Biochemist: The target is a MarR family EPS-associated transcriptional regulator from a Gammaproteobacteria bacterium: MNDKTKIDIETKFKVLDVISKSDISNQRSIADQTKFSLGKVNYVVNQLIEVGFLKFENFKNAKNKKNYAYILTPSGLSEKLKITQSFIERKEKEYEALKTEIEALKAEEDKNNLF

The starting nanobody, numbered sequentially along the chain, is: QVQLVESGGGLVQAGGSLRLSCAASGRTSGIVLGGWFRQAPGKEREFVAVVVVENGDADYAHSVKGRFTISRDNAKNTVYLQMNSLKPEDTAVYYCAVSKQIRPGRYEEYWGQGTQVTVSS

Predicted complex (target, then binder):
Amino acid sequence: MNDKTKIDIETKFKVLDVISKSDISNQRSIADQTKFSLGKVNYVVNQLIEVGFLKFENFKNAKNKKNYAYILTPSGLSEKLKITQSFIERKEKEYEALKTEIEALKAEEDKNNLF
Amino acid sequence: QVQLVESGGGLVQAGGSLRLSCAASGRTSGIVLGGWFRQAPGKEREFVAVVVVENGDADYAHSVKGRFTISRDNAKNTVYLQMNSLKPEDTAVYYCAVSKQIRPGRYEEYWGQGTQVTVSS
């Protein structure tokens, strides 16, 4: 009910983060950096535009040619900032859980290593 | 370059209030967001509140909603955090941050050095 974008927090963060750090943010570059499919990127970006976190902006580069890029609105930057620490905390917990599981498997391997 | 100086931290009894201030100086044009984060001993730094400089729109971490209010005074380049109904779990170093837009789609973040808030039971 509180997820108006219909996008999980991890996916939302990754797309917002890449856009905030990129000089030029078209859908192909976003897909390359997030490792998402182009179709997923298209869906996510359009949802984020609809809720007002992104906009598609045109501007002229140094050669006076039109360019287009996705940019974060102030609301989108705010959303990224809000969810950044939750994303990091969740990823760190996942890493520690995986590390613990691997350590337990290695200990079983050593105990059972008779061959 | 932007410098941020926090003030207003201290020791307070549970149920009490504090008001934090964050004064921005230097090249402050282009600041679009102001925010507060906190870090308790042994924990990751966490989001507390954010305000959009242009229109004053604010958002909060769930744990502080209804108790904390972020605001800004654009004439003074200052962001505030009013903290009411303080609890011992609010004990942390509080950091101010701002985001400055340097060009379309590009932002720089600046951080203060932090101010200690201690809430005794």

Structural biologist: Every structure and outcome here is a computed prediction, not a laboratory measurement.

Biochemist: Is p.Tyr107Trp, in the binder's CDR3, likely to hurt the interaction?

Structural biologist: Yes, it likely does. Neither the starting design nor this variant has a reliable pose, so no contact explains the decline.

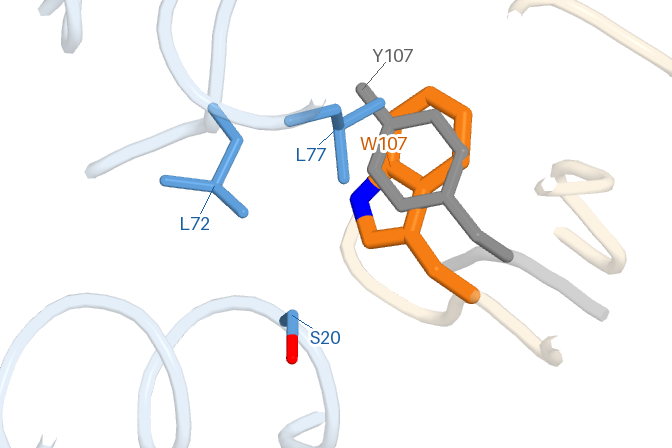
The p.Tyr107Trp replacement near target Ser20, Leu72 and Leu77, with the old side chain gray, the new one orange and target residues blue. In every panel, a dashed line is a polar contact in that particular model; the text counts only contacts that most of the models share.

Biochemist: Assume p.Asp59Phe is introduced in CDR2. Is binding predicted to drop?

Structural biologist: Yes, it is predicted to drop. An aromatic ring takes the place of a negative charge, but the binder's placement stays uncertain.

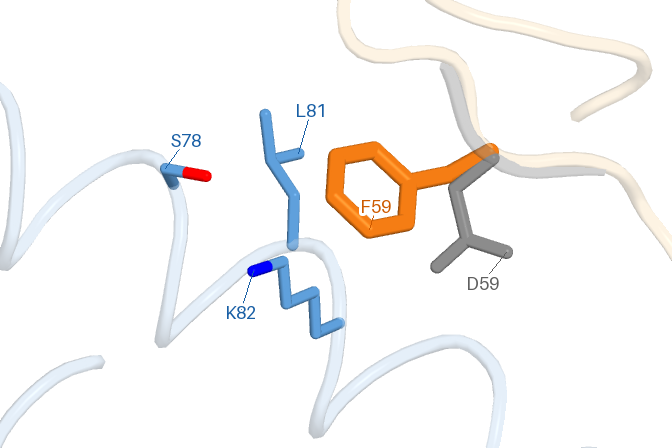
The p.Asp59Phe replacement, overlaid near target Ser78, Leu81 and Lys82.

Biochemist: Are p.Gly105Pro and p.Tyr107Gly together bad news for binding?

Structural biologist: Yes, predicted binding suffers. Proline restricts CDR3's backbone, while glycine loosens it and removes a ring. With no dependable pose, I can't separate their effects.

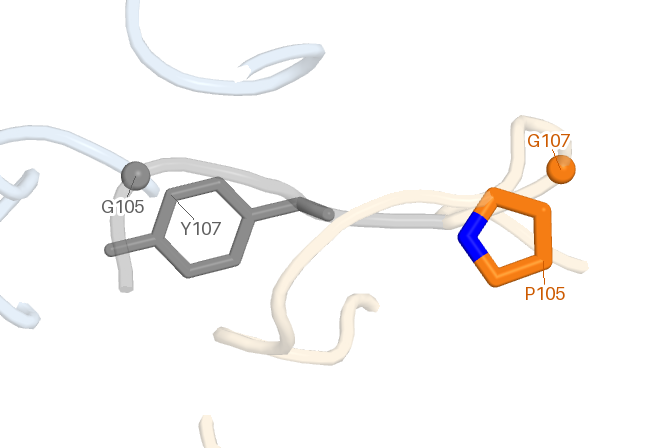
An overlay of p.Gly105Pro and p.Tyr107Gly, with no target residue close enough to draw.

Biochemist: Is p.Leu33Gln, in CDR1, likely to weaken the interaction?

Structural biologist: No, it probably stays about the same. The side chain becomes polar, the pose remains unresolved, and the starting design is retained.

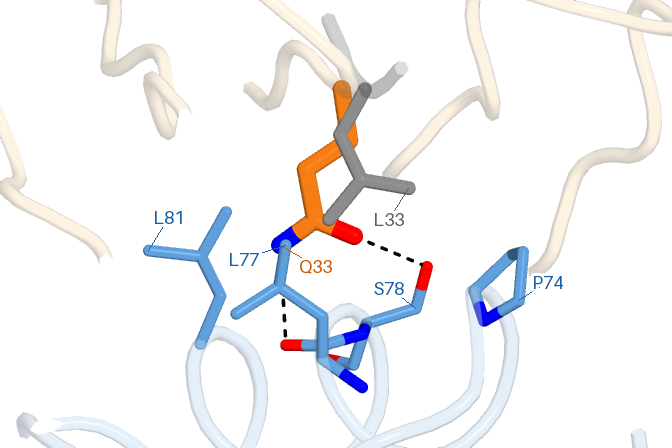
The p.Leu33Gln replacement near target Pro74, Leu77, Ser78 and Leu81.

Biochemist: Suppose we take p.Leu33Trp instead. Does predicted binding fall?

Structural biologist: Yes, it falls. Tryptophan is much bulkier, but there is no trustworthy pose in which to look for crowding.

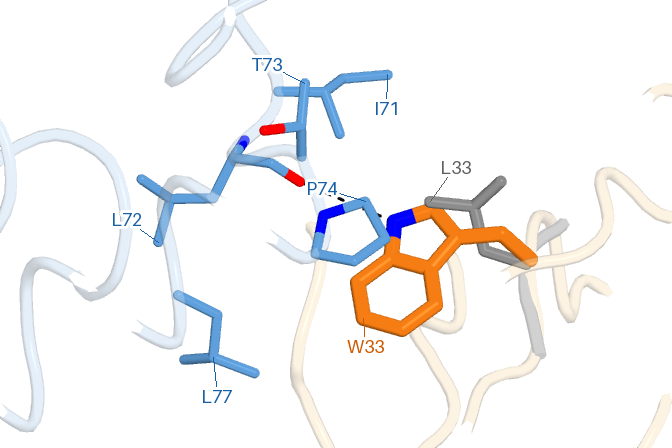
The p.Leu33Trp replacement, overlaid near target Ile71, Leu72, Pro74 and Leu77.

Biochemist: Do p.Asp59Leu and p.Tyr107Leu spell trouble?

Structural biologist: Yes, the pair lowers predicted binding. The leucines give no clear docking position, so the cause is unknown.

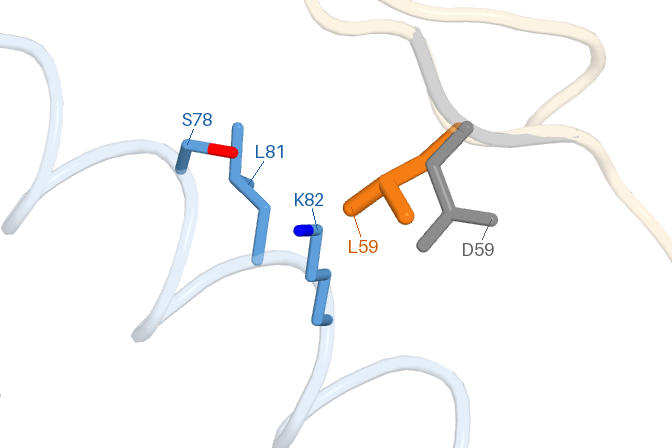
The p.Asp59Leu replacement, overlaid near target Ser78, Leu81 and Lys82.

Biochemist: Would p.Ser99Ile, in CDR3, be expected to hurt?

Structural biologist: No, it should actually help, and this becomes the best design so far. A credible pose emerges, with binder Ile99 against Leu77 and Leu81 of a target helix. I infer that a branched hydrocarbon anchors the loop on those leucines as a small, polar serine cannot.

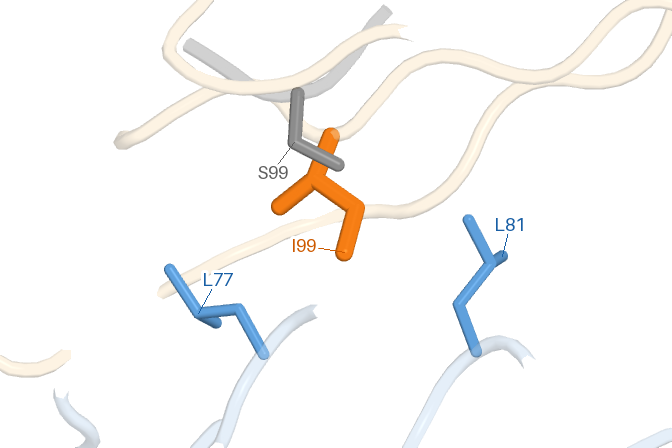
The p.Ser99Ile replacement beside target Leu77 and Leu81.

Biochemist: With Ile99 in place, assume p.Tyr107Leu is introduced. Is binding predicted to drop?

Structural biologist: Yes, sharply. Binder Tyr107 rests against target Ser20, Leu72 and Leu77, and forms a backbone-to-backbone hydrogen bond with Ser20. With leucine, the pose becomes unreliable. Leucine offers the same backbone groups, so the missing broad, flat side chain is the likelier cause.

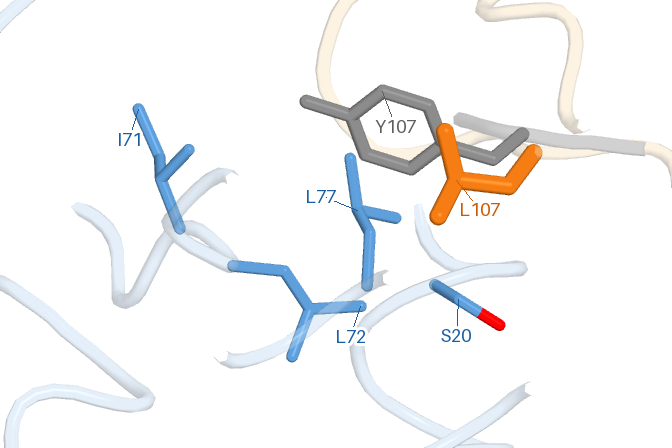
The p.Tyr107Leu replacement, overlaid near target Ser20, Ile71, Leu72 and Leu77.

Biochemist: Is combining p.Ile99Leu with p.Tyr107Arg bad news?

Structural biologist: Yes, predicted binding suffers badly, and no convincing pose survives. The pair reshapes the side chain touching target Leu77 and Leu81 and puts a charge where the ring meets Leu72 and Leu77. Either could be responsible.

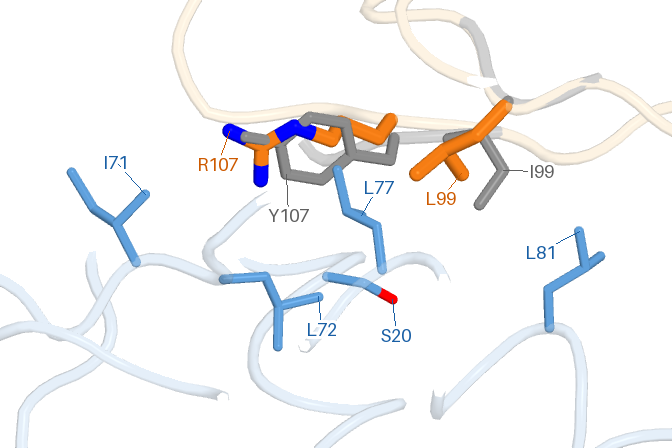
The p.Ile99Leu and p.Tyr107Arg replacements, overlaid near target Ser20, Leu72, Leu77 and Leu81.

Biochemist: Is p.Glu109Trp, also in CDR3, likely to harm the interaction?

Structural biologist: No, it should help, and it is carried forward. Binder Glu109 touches target Leu81 and forms a salt bridge with Lys80. Tryptophan gives up the bridge but keeps the Leu81 contact, which plausibly suits its large nonpolar face.

The pose also shifts, so the gain may not be local. Binder Val32 reaches target Pro74 and binder Phe47 reaches Leu81, while binder Phe37 leaves Leu81 and Lys82. Binder Glu44 moves away from the like-charged target Glu89, though binder Asp59 approaches target Glu79.

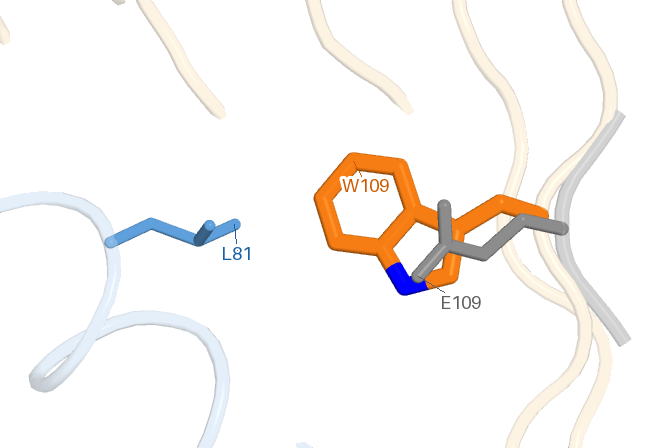
The p.Glu109Trp replacement, overlaid beside target Leu81.

Biochemist: Assume p.Val50Arg is added in CDR2. Does the prediction go down?

Structural biologist: No, predicted binding rises, giving a new best design so far. Valine simply touches target Ser78, whereas arginine hydrogen-bonds to it and lies against Leu81. A long chain with a polar tip seems suited to this mixed surface.

Meanwhile, binder Phe47 moves from target Leu81 and Lys82 to Gln85, binder His62 gains a backbone hydrogen bond with Glu89, and the potential repulsion between binder Asp59 and target Glu79 disappears.

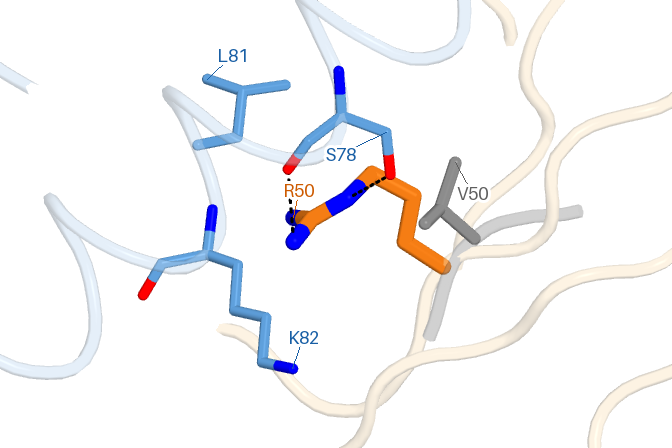
The p.Val50Arg replacement beside target Ser78, Leu81 and Lys82.

Biochemist: Is p.Arg50Lys bad news, then?

Structural biologist: No, the prediction is about neutral, and arginine stays. Lysine hydrogen-bonds to target Ser78, including its backbone, and lies along Ser78, Leu81 and Lys82. The added contacts bring no clear advantage, suggesting either long, basic side chain can serve.

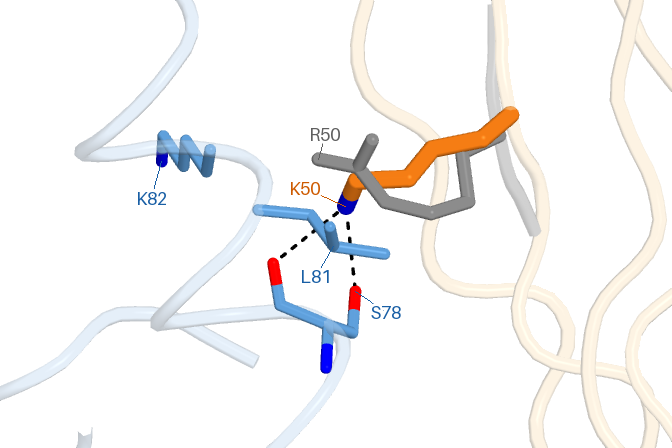
The p.Arg50Lys replacement beside target Ser78, Leu81 and Lys82.

Biochemist: Are p.Arg50Val and p.Ile99Phe likely to hurt together?

Structural biologist: Yes, the predicted loss is large, and the pose becomes uncertain. The variant removes the arginine contacting target Ser78 and Leu81 and enlarges the side chain on Leu77. Earlier designs dock with Val50, which makes me suspect Phe99, but its effect isn't isolated.

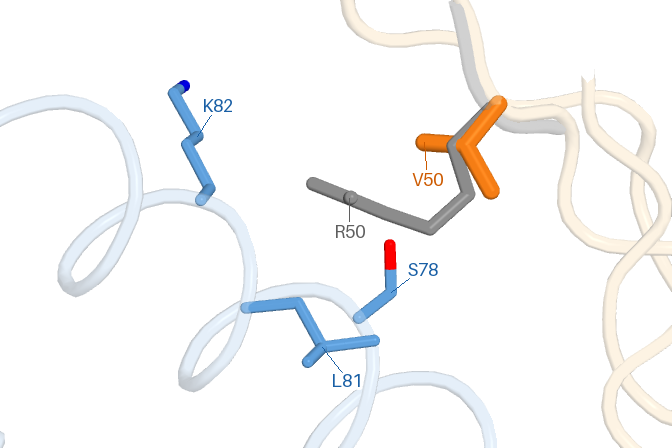
The p.Arg50Val replacement, overlaid near target Ser78, Leu81 and Lys82.

Biochemist: Suppose p.Leu33Phe is introduced. Is binding predicted to decline?

Structural biologist: No, it stays roughly level, so leucine remains. Both side chains touch target Leu77 and Ser78, and phenylalanine also reaches Pro74. That wider coverage apparently adds little.

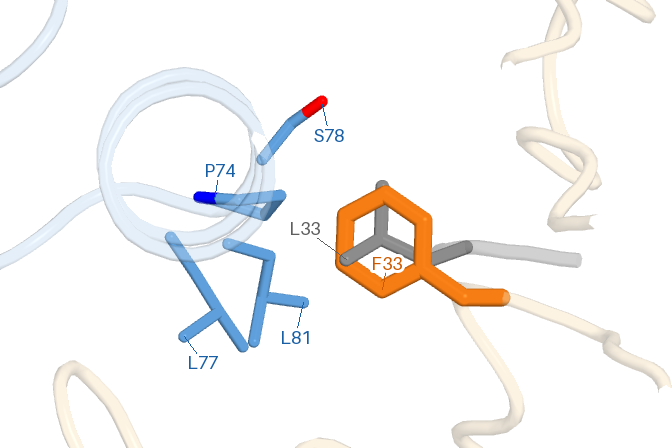
The p.Leu33Phe replacement beside target Pro74, Leu77, Ser78 and Leu81.

Biochemist: Do p.Val52Leu in CDR2 and p.Tyr107Phe mean trouble?

Structural biologist: No, predicted binding rises, and both are kept. Binder Val52 only grazes target Ser75 and Ser78, while the longer leucine settles against Pro74 and Ser75. Binder Tyr107, which by now hydrogen-bonds to the backbone of target Leu72, loses that bond on becoming phenylalanine, but the ring packs against Leu72 and still meets Pro74 and Leu77.

Binder Gln101 also gains contact with Pro74. Fuller packing around that proline may explain the improvement, though neither replacement can be credited alone.

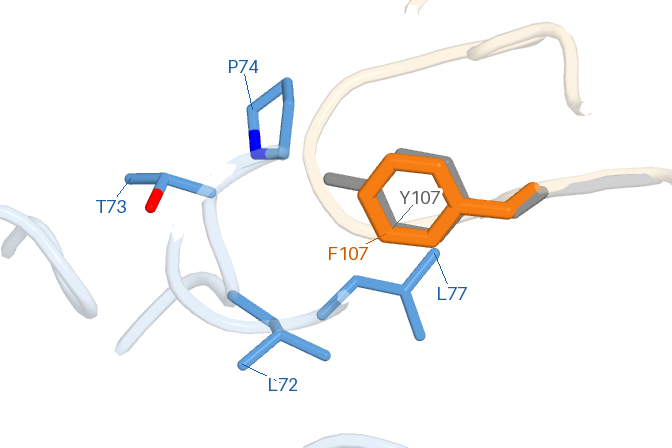
The p.Tyr107Phe replacement beside target Leu72, Thr73, Pro74 and Leu77.

Biochemist: Would p.Asp59Gly with p.Ile99Val be likely to hurt?

Structural biologist: Yes, it likely hurts, and the pair is dropped. Binder Asp59 rests against target Lys82, where glycine makes no lasting contact, and valine only brushes the target's Leu77, which isoleucine packs against. Binder Arg50 regains a hydrogen bond to Ser78, absent in the best design so far, and touches Lys82, but that apparently doesn't offset the two shortened side chains.

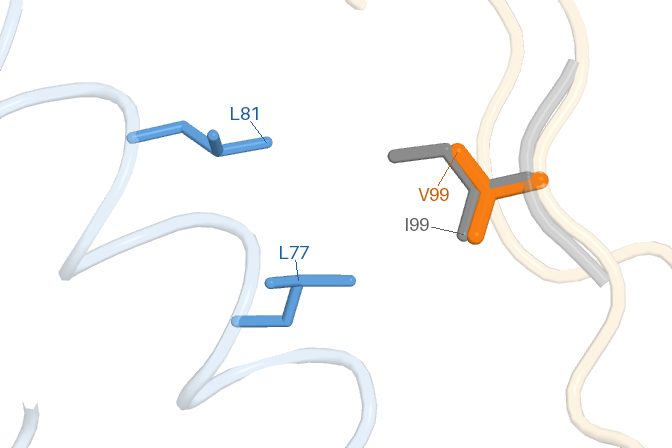
The p.Ile99Val replacement near target Leu77 and Leu81.

Biochemist: Which design comes out best overall?

Structural biologist: The one carrying p.Val50Arg, p.Val52Leu, p.Ser99Ile, p.Tyr107Phe and p.Glu109Trp. It has a confidently modelled interface and is predicted to bind far better than the start: QVQLVESGGGLVQAGGSLRLSCAASGRTSGIVLGGWFRQAPGKEREFVARVLVENGDADYAHSVKGRFTISRDNAKNTVYLQMNSLKPEDTAVYYCAVIKQIRPGRFEWYWGQGTQVTVSS

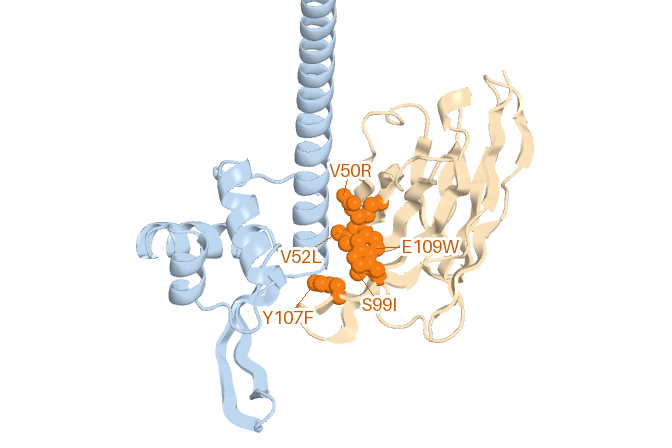
The final complex, with the target pale blue, the binder pale orange and side chains differing from the start as orange spheres.

Biochemist: What does this target want from a binder?

Structural biologist: The predictions favor nonpolar coverage of target Leu72, Pro74, Leu77 and Leu81. That means isoleucine at binder position 99 against Leu77, tryptophan at 109 against Leu81, and phenylalanine or tyrosine at 107, with phenylalanine and Leu52 together covering Pro74. Position 50 favors arginine or lysine beside target Ser78 and Leu81, and position 33 accepts leucine or phenylalanine.

Around that core, binder Arg106 forms a salt bridge with target Asp23 and a hydrogen bond to the backbone of Ser22, and binder Asp57 bonds to the backbone of Met1, though neither position is varied here.

The predictions argue against losing the ring at 107. They also disfavor replacing Ile99 or Asp59, although that evidence comes from paired replacements or uncertain poses. Extra contacts alone don't ensure a better prediction, and giving up a salt bridge or hydrogen bond can be acceptable when the nonpolar patch stays well covered.